Sequence variants of a nanobody against bacterial PncC

The target is the bacterial nicotinamide-nucleotide amidohydrolase PncC: MDTQFLAEQVGQLLQQRGLSLGLAESCTGGLVAAYITNVAGASGYFLGGIVAYSVEVKYRLLGVSRRTLKSHGAVSAETAQEMARGARERLRVDVAVAITGIAGPTGALPGKPVGLTFMALAGPDSTLVRKYLWAGDRRANRESSARAALELLAEYLEQH

The starting nanobody, numbered sequentially along its chain: EVQLVESGGGLVQPGGSLRLSCAASRFLIMLYDLYWVRQAPGKGLEWVSEIGADDGTTKYPDSVKGRFTISRDNAKNTLYLQMNSLRPEDTAVYYCAAQRRVVLTGLTKDIGKRGQGTLVTVSS

Computed backbone of the complex, before any changes:
Amino acid sequence: MDTQFLAEQVGQLLQQRGLSLGLAESCTGGLVAAYITNVAGASGYFLGGIVAYSVEVKYRLLGVSRRTLKSHGAVSAETAQEMARGARERLRVDVAVAITGIAGPTGALPGKPVGLTFMALAGPDSTLVRKYLWAGDRRANRESSARAALELLAEYLEQH
Amino acid sequence: EVQLVESGGGLVQPGGSLRLSCAASRFLIMLYDLYWVRQAPGKGLEWVSEIGADDGTTKYPDSVKGRFTISRDNAKNTLYLQMNSLRPEDTAVYYCAAQRRVVLTGLTKDIGKRGQGTLVTVSS
């Protein structure tokens, strides 16, 4: 299934629910936002995103705590959750999705292989967290992450 | 609340055709494996067809293979079953169903949905 088509369908759900959306991207580098903004009318629900590519930007702009970054690293469930909550707060949106991971071909750490990706969704009353291990090359892993971010958003909207 | 609504059932002569529709609301069928099942009078549920979320691969039991065709229109959020060369033994209530495909998360919930059914009667 086409990721661009999924972005279109997720946009319709956001409009139906009257919910606004923001993003915190790292390894995807703006790819999720690109899929979203390709949809005509996306400005009706999408307020924007922060590409927090460095540890410093995660801490400074998204408020990911130094303790979390030291204890769990930039690619972790804990960091993804704080990125999502930070984006929700800073962008003043109803729902925020955060992505942090290791797209490859390098960047693996002990216990954190290439392809490891965490995502979080922060909503008004709950936070969802997901862990993925992609098996592709750098480009394929970034694409898989972008699609999975939209799927997580669709899952949230279906249940709420 | 009803999230899947079947339509297109009715009375048809043997050898005839019908097209069933299943309209989904409040969720995206593109993320789901979709299937049709049927229940003949006094019998259990029998799966009739399946179409995959990932690659659109279709599957049929021998009882309907070559006569029934499942399809999906993700833009209209609708599932279809084209039934040709109908036989009296095809008489049943037909249900559409959706089941969440497995994702690479380790914490996947299997979310199943089924409609209310539409009656197909094949009789002279």
């Amino acid at each position: 299934m086409d990721t661009q088509f999924l972005a279109e369908q997720v946009g319709q759900l956001l409009q139906q629910r009257g919910l606004s959306l923001g993003l915190a991207e790292s390894c995807t580098g703006g790819l999720v936002a690109a899929y979203i903004t390709n949809v005509a009318g996306a400005s009706g629900y999408f307020l924007g995103g922060i590409v927090a590519y460095s540890v410093e930007v995660k801490y400074r702009l998204l408020g990911v705590s130094r303790r979390t970054l030291k204890s769990h690293g930039a690619v972790s469930a804990e960091t993804a959750q704080e990125m999502a909550r930070g984006a929700r707060e800073r962008l003043r949106v109803d729902v925020a999705v955060a992505i942090t991971g290791i797209a490859g071909p390098t960047g693996a750490l002990p216990g954190k292989p290439v392809g490891l990706t965490f995502m979080a969704l922060a909503g008004p009353d709950s936070t969802l967290v997901r862990k993925y291990l992609w098996a592709g090359d750098r480009r394929a892993n970034r694409e898989s992450s972008a699609r999975a971010a939209l799927e997580l958003l669709a899952e949230y909207l279906e249940q709420h | 609340e009803v999230q899947l609504v079947e339509s297109g059932g009715g009375l048809v002569q043997p050898g005839g055709s019908l097209r069933l529709s299943c309209a989904a609301s409040r969720f995206l069928i593109m993320l789901y494996d979709l299937y049709w099942v049927r229940q003949a009078p006094g019998k259990g549920l029998e799966w009739v067809s399946e179409i995959g979320a990932d690659d659109g691969t279709t599957k049929y039991p021998d009882s309907v293979k070559g006569r029934f065709t499942i399809s999906r229109d993700n833009a209209k959020n609708t599932l279809y079953l084209q039934m040709n060369s109908l036989r009296p033994e095809d008489t049943a209530v037909y249900y559409c169903a959706a089941q969440r495909r497995v994702v690479l998360t380790g914490l996947t919930k299997d979310i199943g949905k089924r409609g209310q059914g539409t009656l197909v009667t094949v009789s002279s």

All structures here are computed, so every effect on binding is a prediction rather than a measurement.

Trial 1. Nanobody Leu31 in CDR1 rests against target Leu6 and Glu151, and Leu104 in CDR3 against target Trp134. What follows from changing leucine 31 to phenylalanine and leucine 104 to tyrosine?

Prediction: The pair is expected to reduce affinity greatly, so the starting sequence remains the working design. No reliable binding arrangement emerges. Either larger ring may crowd the interface, but their effects cannot be separated.

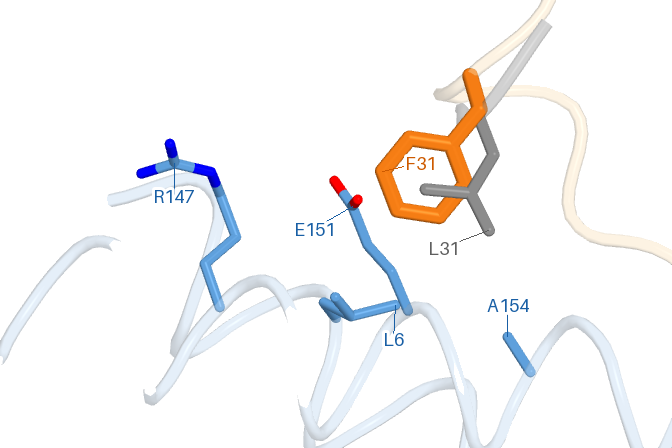
Leucine 31 to phenylalanine, with the old side chain gray, the new one orange, and target Leu6, Arg147, Glu151 and Ala154 blue. Only one of the repeated predictions is pictured each time, with dashes for its possible hydrogen bonds; the text follows the consensus of the predictions, so the two can differ.

Trial 2. Lys109 in CDR3 only grazes target Gln159. What does changing lysine 109 to serine do?

Prediction: It is computed to be unfavorable and is dropped. The nanobody's placement becomes uncertain, which so faint a contact does not explain.

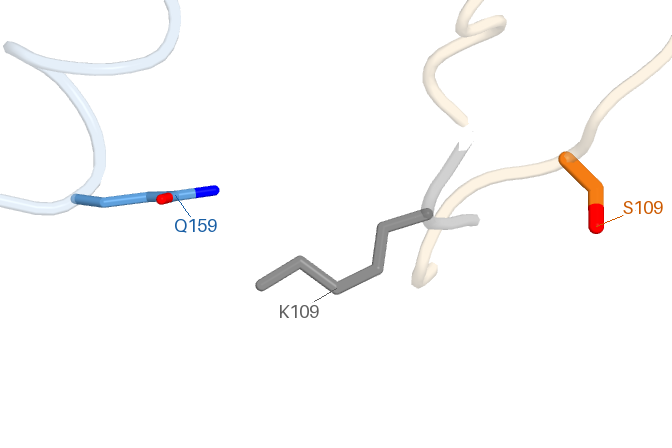
Lysine 109 to serine, overlaid on the earlier design's pose, near target Gln159.

Trial 3. Nanobody Tyr32 hydrogen-bonds to target Glu158, while Arg101 in CDR3 forms a salt bridge with target Glu151 near the like-charged target Arg147. How does changing tyrosine 32 to lysine and arginine 101 to asparagine affect binding?

Prediction: Together they are predicted to weaken binding, and neither is kept. The modeled complex is unreliable, and the loss of either polar contact could be responsible.

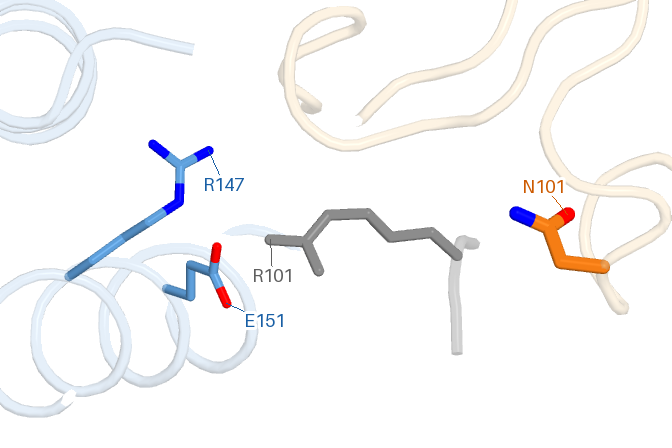
Arginine 101 to asparagine, overlaid on the earlier design's pose, near target Arg147 and Glu151.

Trial 4. What if only the nanobody's partner for target Glu151 changes, from arginine 101 to serine?

Prediction: This is predicted to diminish binding, so arginine stays. No clear pose results. Serine removes the repulsion from target Arg147, but losing the salt bridge probably costs more.

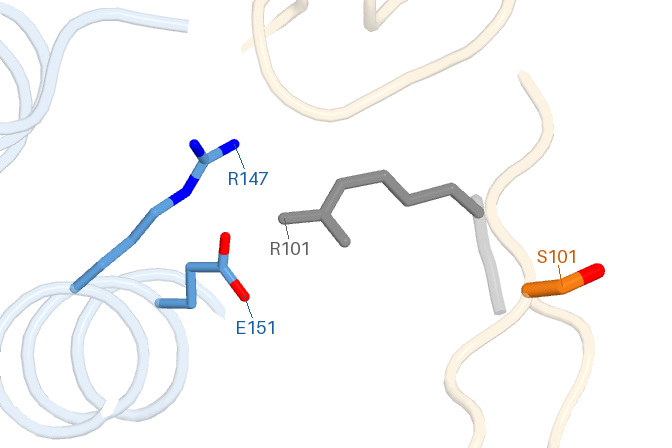
Arginine 101 to serine, beside target Arg147 and Glu151.

Trial 5. How does a larger replacement at that salt bridge fare, arginine 101 to tyrosine?

Prediction: Tyrosine is computed to be unfavorable and is set aside, again without a dependable pose. Neither a small nor a large neutral residue substitutes, suggesting that charge matters here in this design.

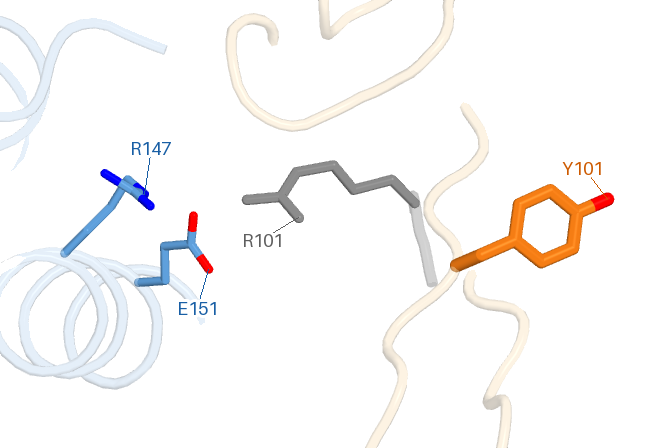
Arginine 101 to tyrosine, beside target Arg147 and Glu151.

Trial 6. Nanobody Leu104 lies against target Trp134. What comes of changing leucine 104 to isoleucine?

Prediction: Affinity is expected to stay about the same, and leucine is retained. Isoleucine leans on target Arg130 instead, apparently trading one contact for a comparable one.

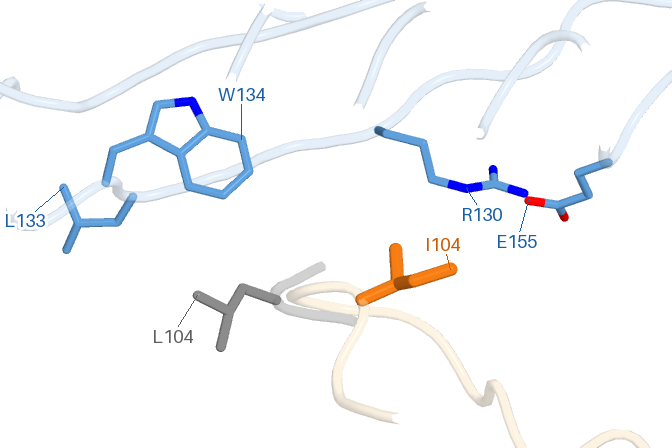
Leucine 104 to isoleucine, with target Arg130, Leu133, Trp134 and Glu155.

Trial 7. Thr105 in CDR3 touches Tyr132 on a target strand. What is the effect of changing threonine 105 to valine?

Prediction: This mutation is predicted to boost binding greatly and enters the working design. Val105 contacts target Lys131 and Tyr132, and its backbone hydrogen-bonds to that of Lys131. Replacing a hydroxyl with a methyl probably helps the loop settle against the strand. Elsewhere, nanobody Arg100 takes over the salt bridge to target Glu151 from Arg101, which also escapes target Arg147. Nanobody Leu104 now touches target Arg130, and nanobody Lys109 approaches that same positive residue.

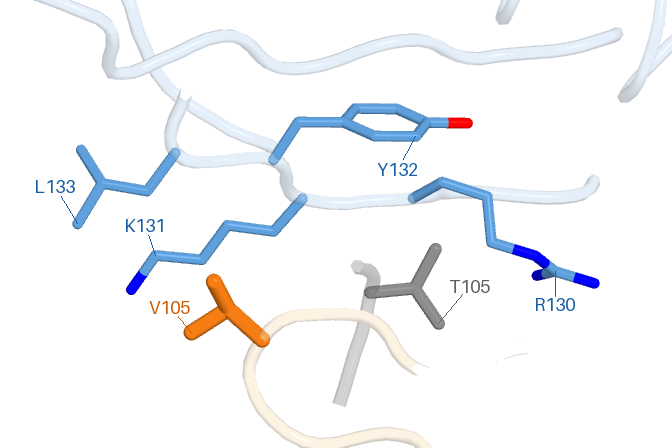
Threonine 105 to valine, with target Arg130, Lys131, Tyr132 and Leu133.

Trial 8. Lys113 in CDR3 forms a salt bridge with Glu158 on a target helix. What happens on changing lysine 113 to tyrosine?

Prediction: The swap is expected to reduce affinity sharply and is not kept. No trustworthy pose remains, plausibly because neutral tyrosine cannot supply the charge pairing.

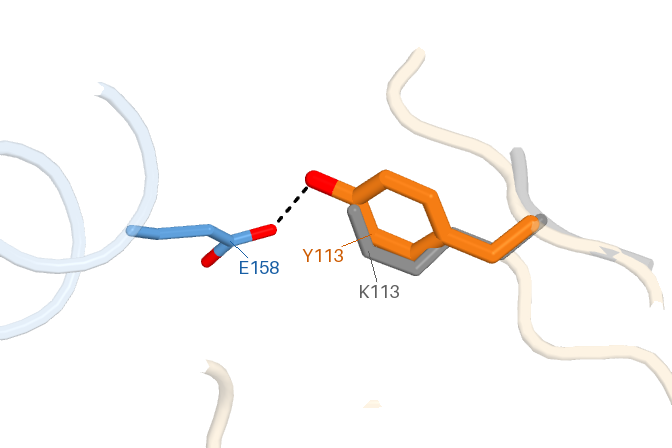
Lysine 113 to tyrosine, near target Glu158.

Trial 9. Val102 in CDR3 has no consistent contact with the target. What does changing valine 102 to isoleucine do?

Prediction: It is predicted to strengthen binding and is carried forward. Ile102 just brushes target Glu155. The extra carbon may fill a little space, though this light contact is a thin explanation.

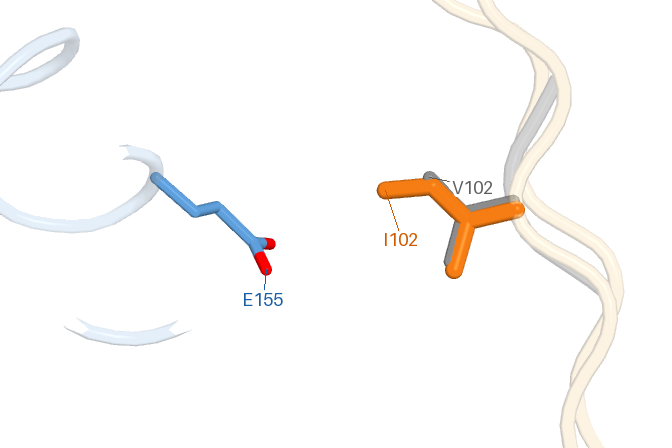
Valine 102 to isoleucine, near target Glu155.

Trial 10. Leu107 in CDR3 sits against target Arg130. How does leucine 107 to glutamine compare?

Prediction: Glutamine is predicted to diminish binding, so leucine stays. The new residue holds no lasting target contact, suggesting that a nonpolar side chain better suits the hydrocarbon part of the arginine.

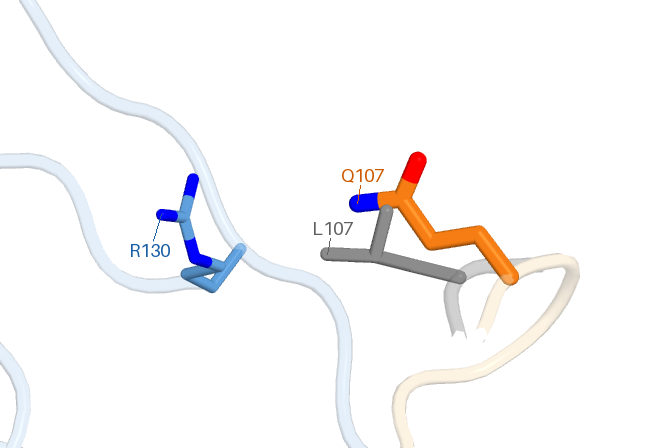
Leucine 107 to glutamine, near target Arg130.

Trial 11. Nanobody Leu104 now contacts target Arg130 and Tyr132, and nanobody Lys113 still pairs with target Glu158. What results from combining leucine 104 to serine with lysine 113 to tyrosine?

Prediction: The combination is computed to be favorable, and both mutations join the working design. Ser104 touches only target Tyr132, Tyr113 lies against target Glu158 and hydrogen-bonds to it, and nanobody Ile102 settles onto target Glu155. Since Tyr113 alone fares poorly in trial 8, serine may be responsible, but this trial does not isolate it.

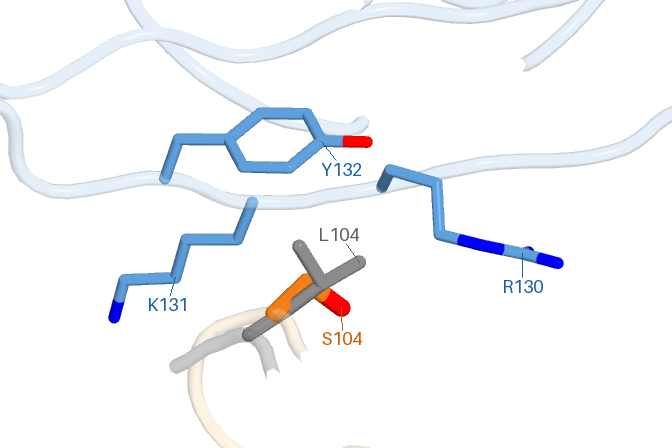
Leucine 104 to serine, with target Arg130, Lys131 and Tyr132.

Trial 12. Ile111 in CDR3 makes only glancing contact with target Glu158. What follows from changing isoleucine 111 to proline?

Prediction: Proline is predicted to weaken binding greatly and is discarded. It has no stable target contact. Nanobody Arg100 shifts its salt bridge from target Glu151 to Glu158 and hydrogen-bonds to the Glu151 backbone. Nanobody Ile102 leaves target Glu155, while nanobody Val103 meets target Tyr132. Proline's constrained backbone probably reshapes the loop.

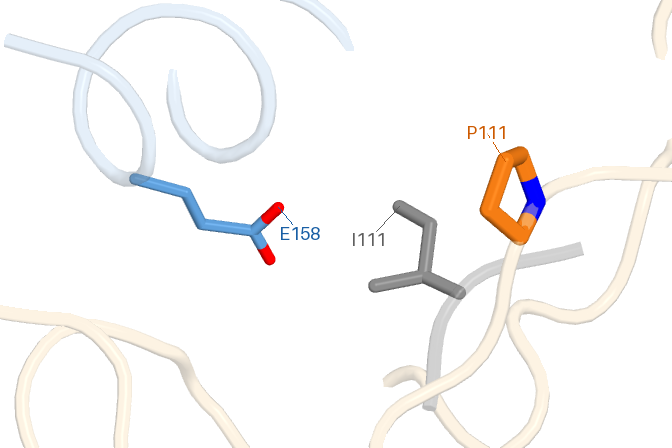
Isoleucine 111 to proline, near target Glu158.

Trial 13. Nanobody Ser104 touches target Tyr132. What about changing serine 104 to glutamine?

Prediction: This is computed to be strongly unfavorable, and serine remains. Gln104 reaches target Arg130 as well as Tyr132, but nanobody Ile102 loses its packing against target Glu155. As with leucine, a longer side chain may keep the loop from seating closely.

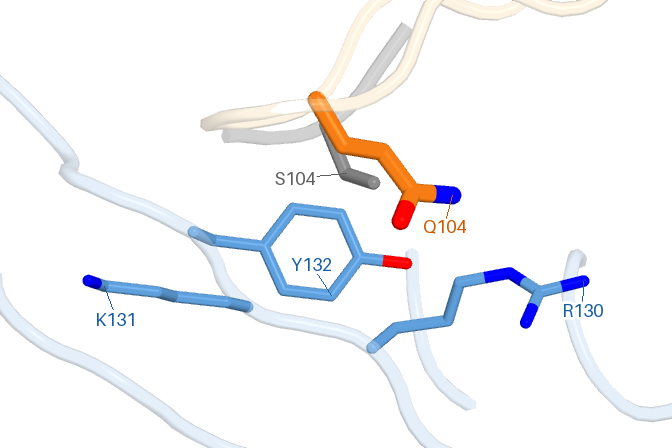
Serine 104 to glutamine, with target Arg130, Lys131 and Tyr132.

Trial 14. Nanobody Leu31 contacts Leu6 and Glu151, both on target helices. How does changing leucine 31 to tyrosine play out?

Prediction: It is expected to reduce affinity greatly and is not adopted. The nanobody cannot be placed reliably. The space between the helices may be too tight for a ring, which would also fit trial 1.

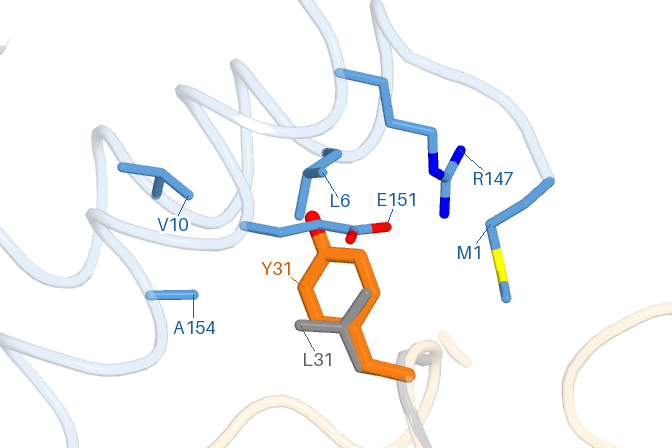
Leucine 31 to tyrosine, overlaid on the earlier design's pose, with target residues including Leu6, Val10, Glu151 and Ala154.

Trial 15. Nanobody Tyr113 lies against target Glu158 and hydrogen-bonds to it. What happens on returning tyrosine 113 to lysine?

Prediction: The reversal is expected to enhance affinity and is kept. The salt bridge returns, suggesting that Glu158 prefers a charged partner. The working design now differs from that of trial 9 only by Ser104, so the serine earns credit for the gain since then.

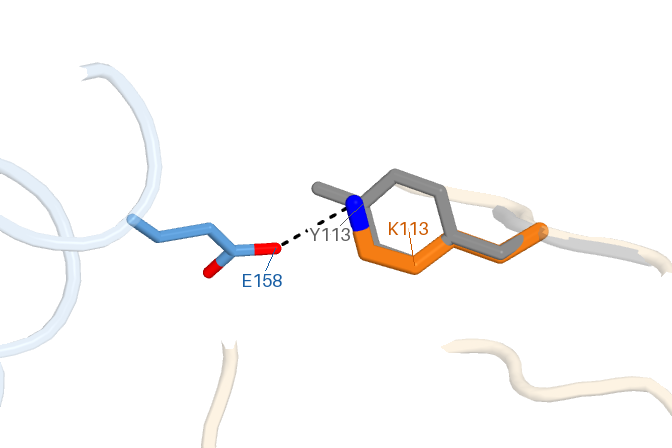
Tyrosine 113 to lysine, near target Glu158.

Trial 16. Met30 in CDR1 lies along Phe5, Leu6 and Gln9 of a target helix. What does changing methionine 30 to phenylalanine do?

Prediction: The mutation is predicted to weaken binding and is dropped. Phe30 keeps target Phe5 and Leu6 but exchanges Gln9 for Asp2, and nanobody framework residue Ala75 loses contact with Phe5. Flexible methionine probably follows the helix better than a rigid ring.

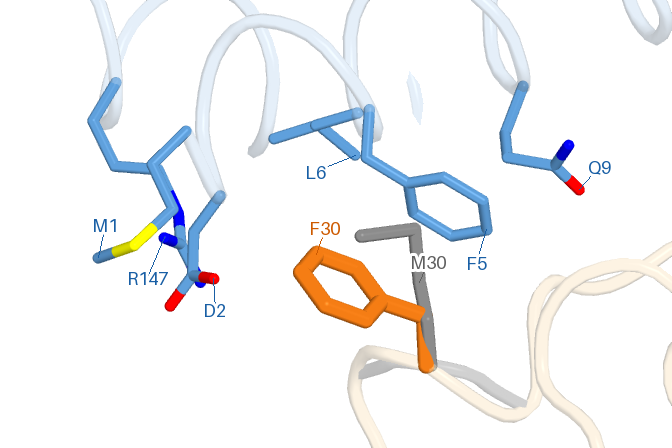
Methionine 30 to phenylalanine, with target residues including Asp2, Phe5, Leu6 and Gln9.

The best design overall comes from trial 15. It carries valine 102 to isoleucine, leucine 104 to serine and threonine 105 to valine, which together are predicted to strengthen binding greatly over the start, with a confidently modeled interface.

Its sequence is: EVQLVESGGGLVQPGGSLRLSCAASRFLIMLYDLYWVRQAPGKGLEWVSEIGADDGTTKYPDSVKGRFTISRDNAKNTLYLQMNSLRPEDTAVYYCAAQRRIVSVGLTKDIGKRGQGTLVTVSS

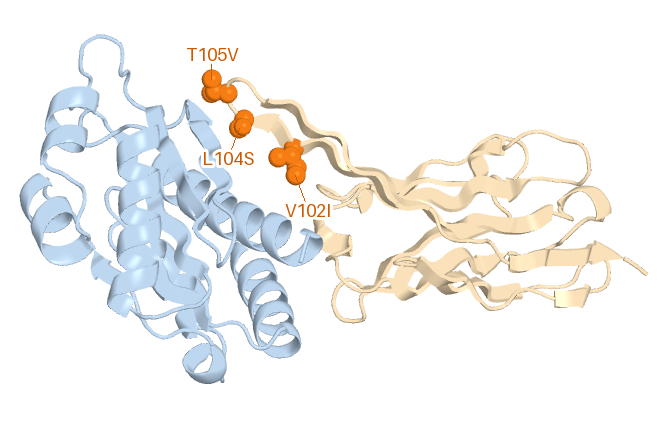
The final complex, with the target pale blue, the nanobody pale orange and side chains that differ from the start as orange spheres.

Along the target strand from Arg130 to Tyr132, the predictions favor a closely fitting CDR3: valine at 105, where the backbones hydrogen-bond, a small serine at 104 and a nonpolar leucine at 107. Against the target's acidic helix they favor positive charge, with nanobody Arg100, Lys109 and Lys113 pairing with Glu151, Glu155 and Glu158 respectively. Nanobody Ile102 adds packing there, and Tyr32 a hydrogen bond. Near target Phe5 and Leu6, they favor nonaromatic hydrophobic residues in CDR1, namely Met30 and Leu31.

The changes to avoid in the nanobody, by these predictions, are aromatic rings at 30 or 31, glutamine at 104 or 107, proline at 111 and loss of the positive charge at 109 or 113. Arginine is also favored at 101, although its replacements are tried only while it still holds the salt bridge to target Glu151.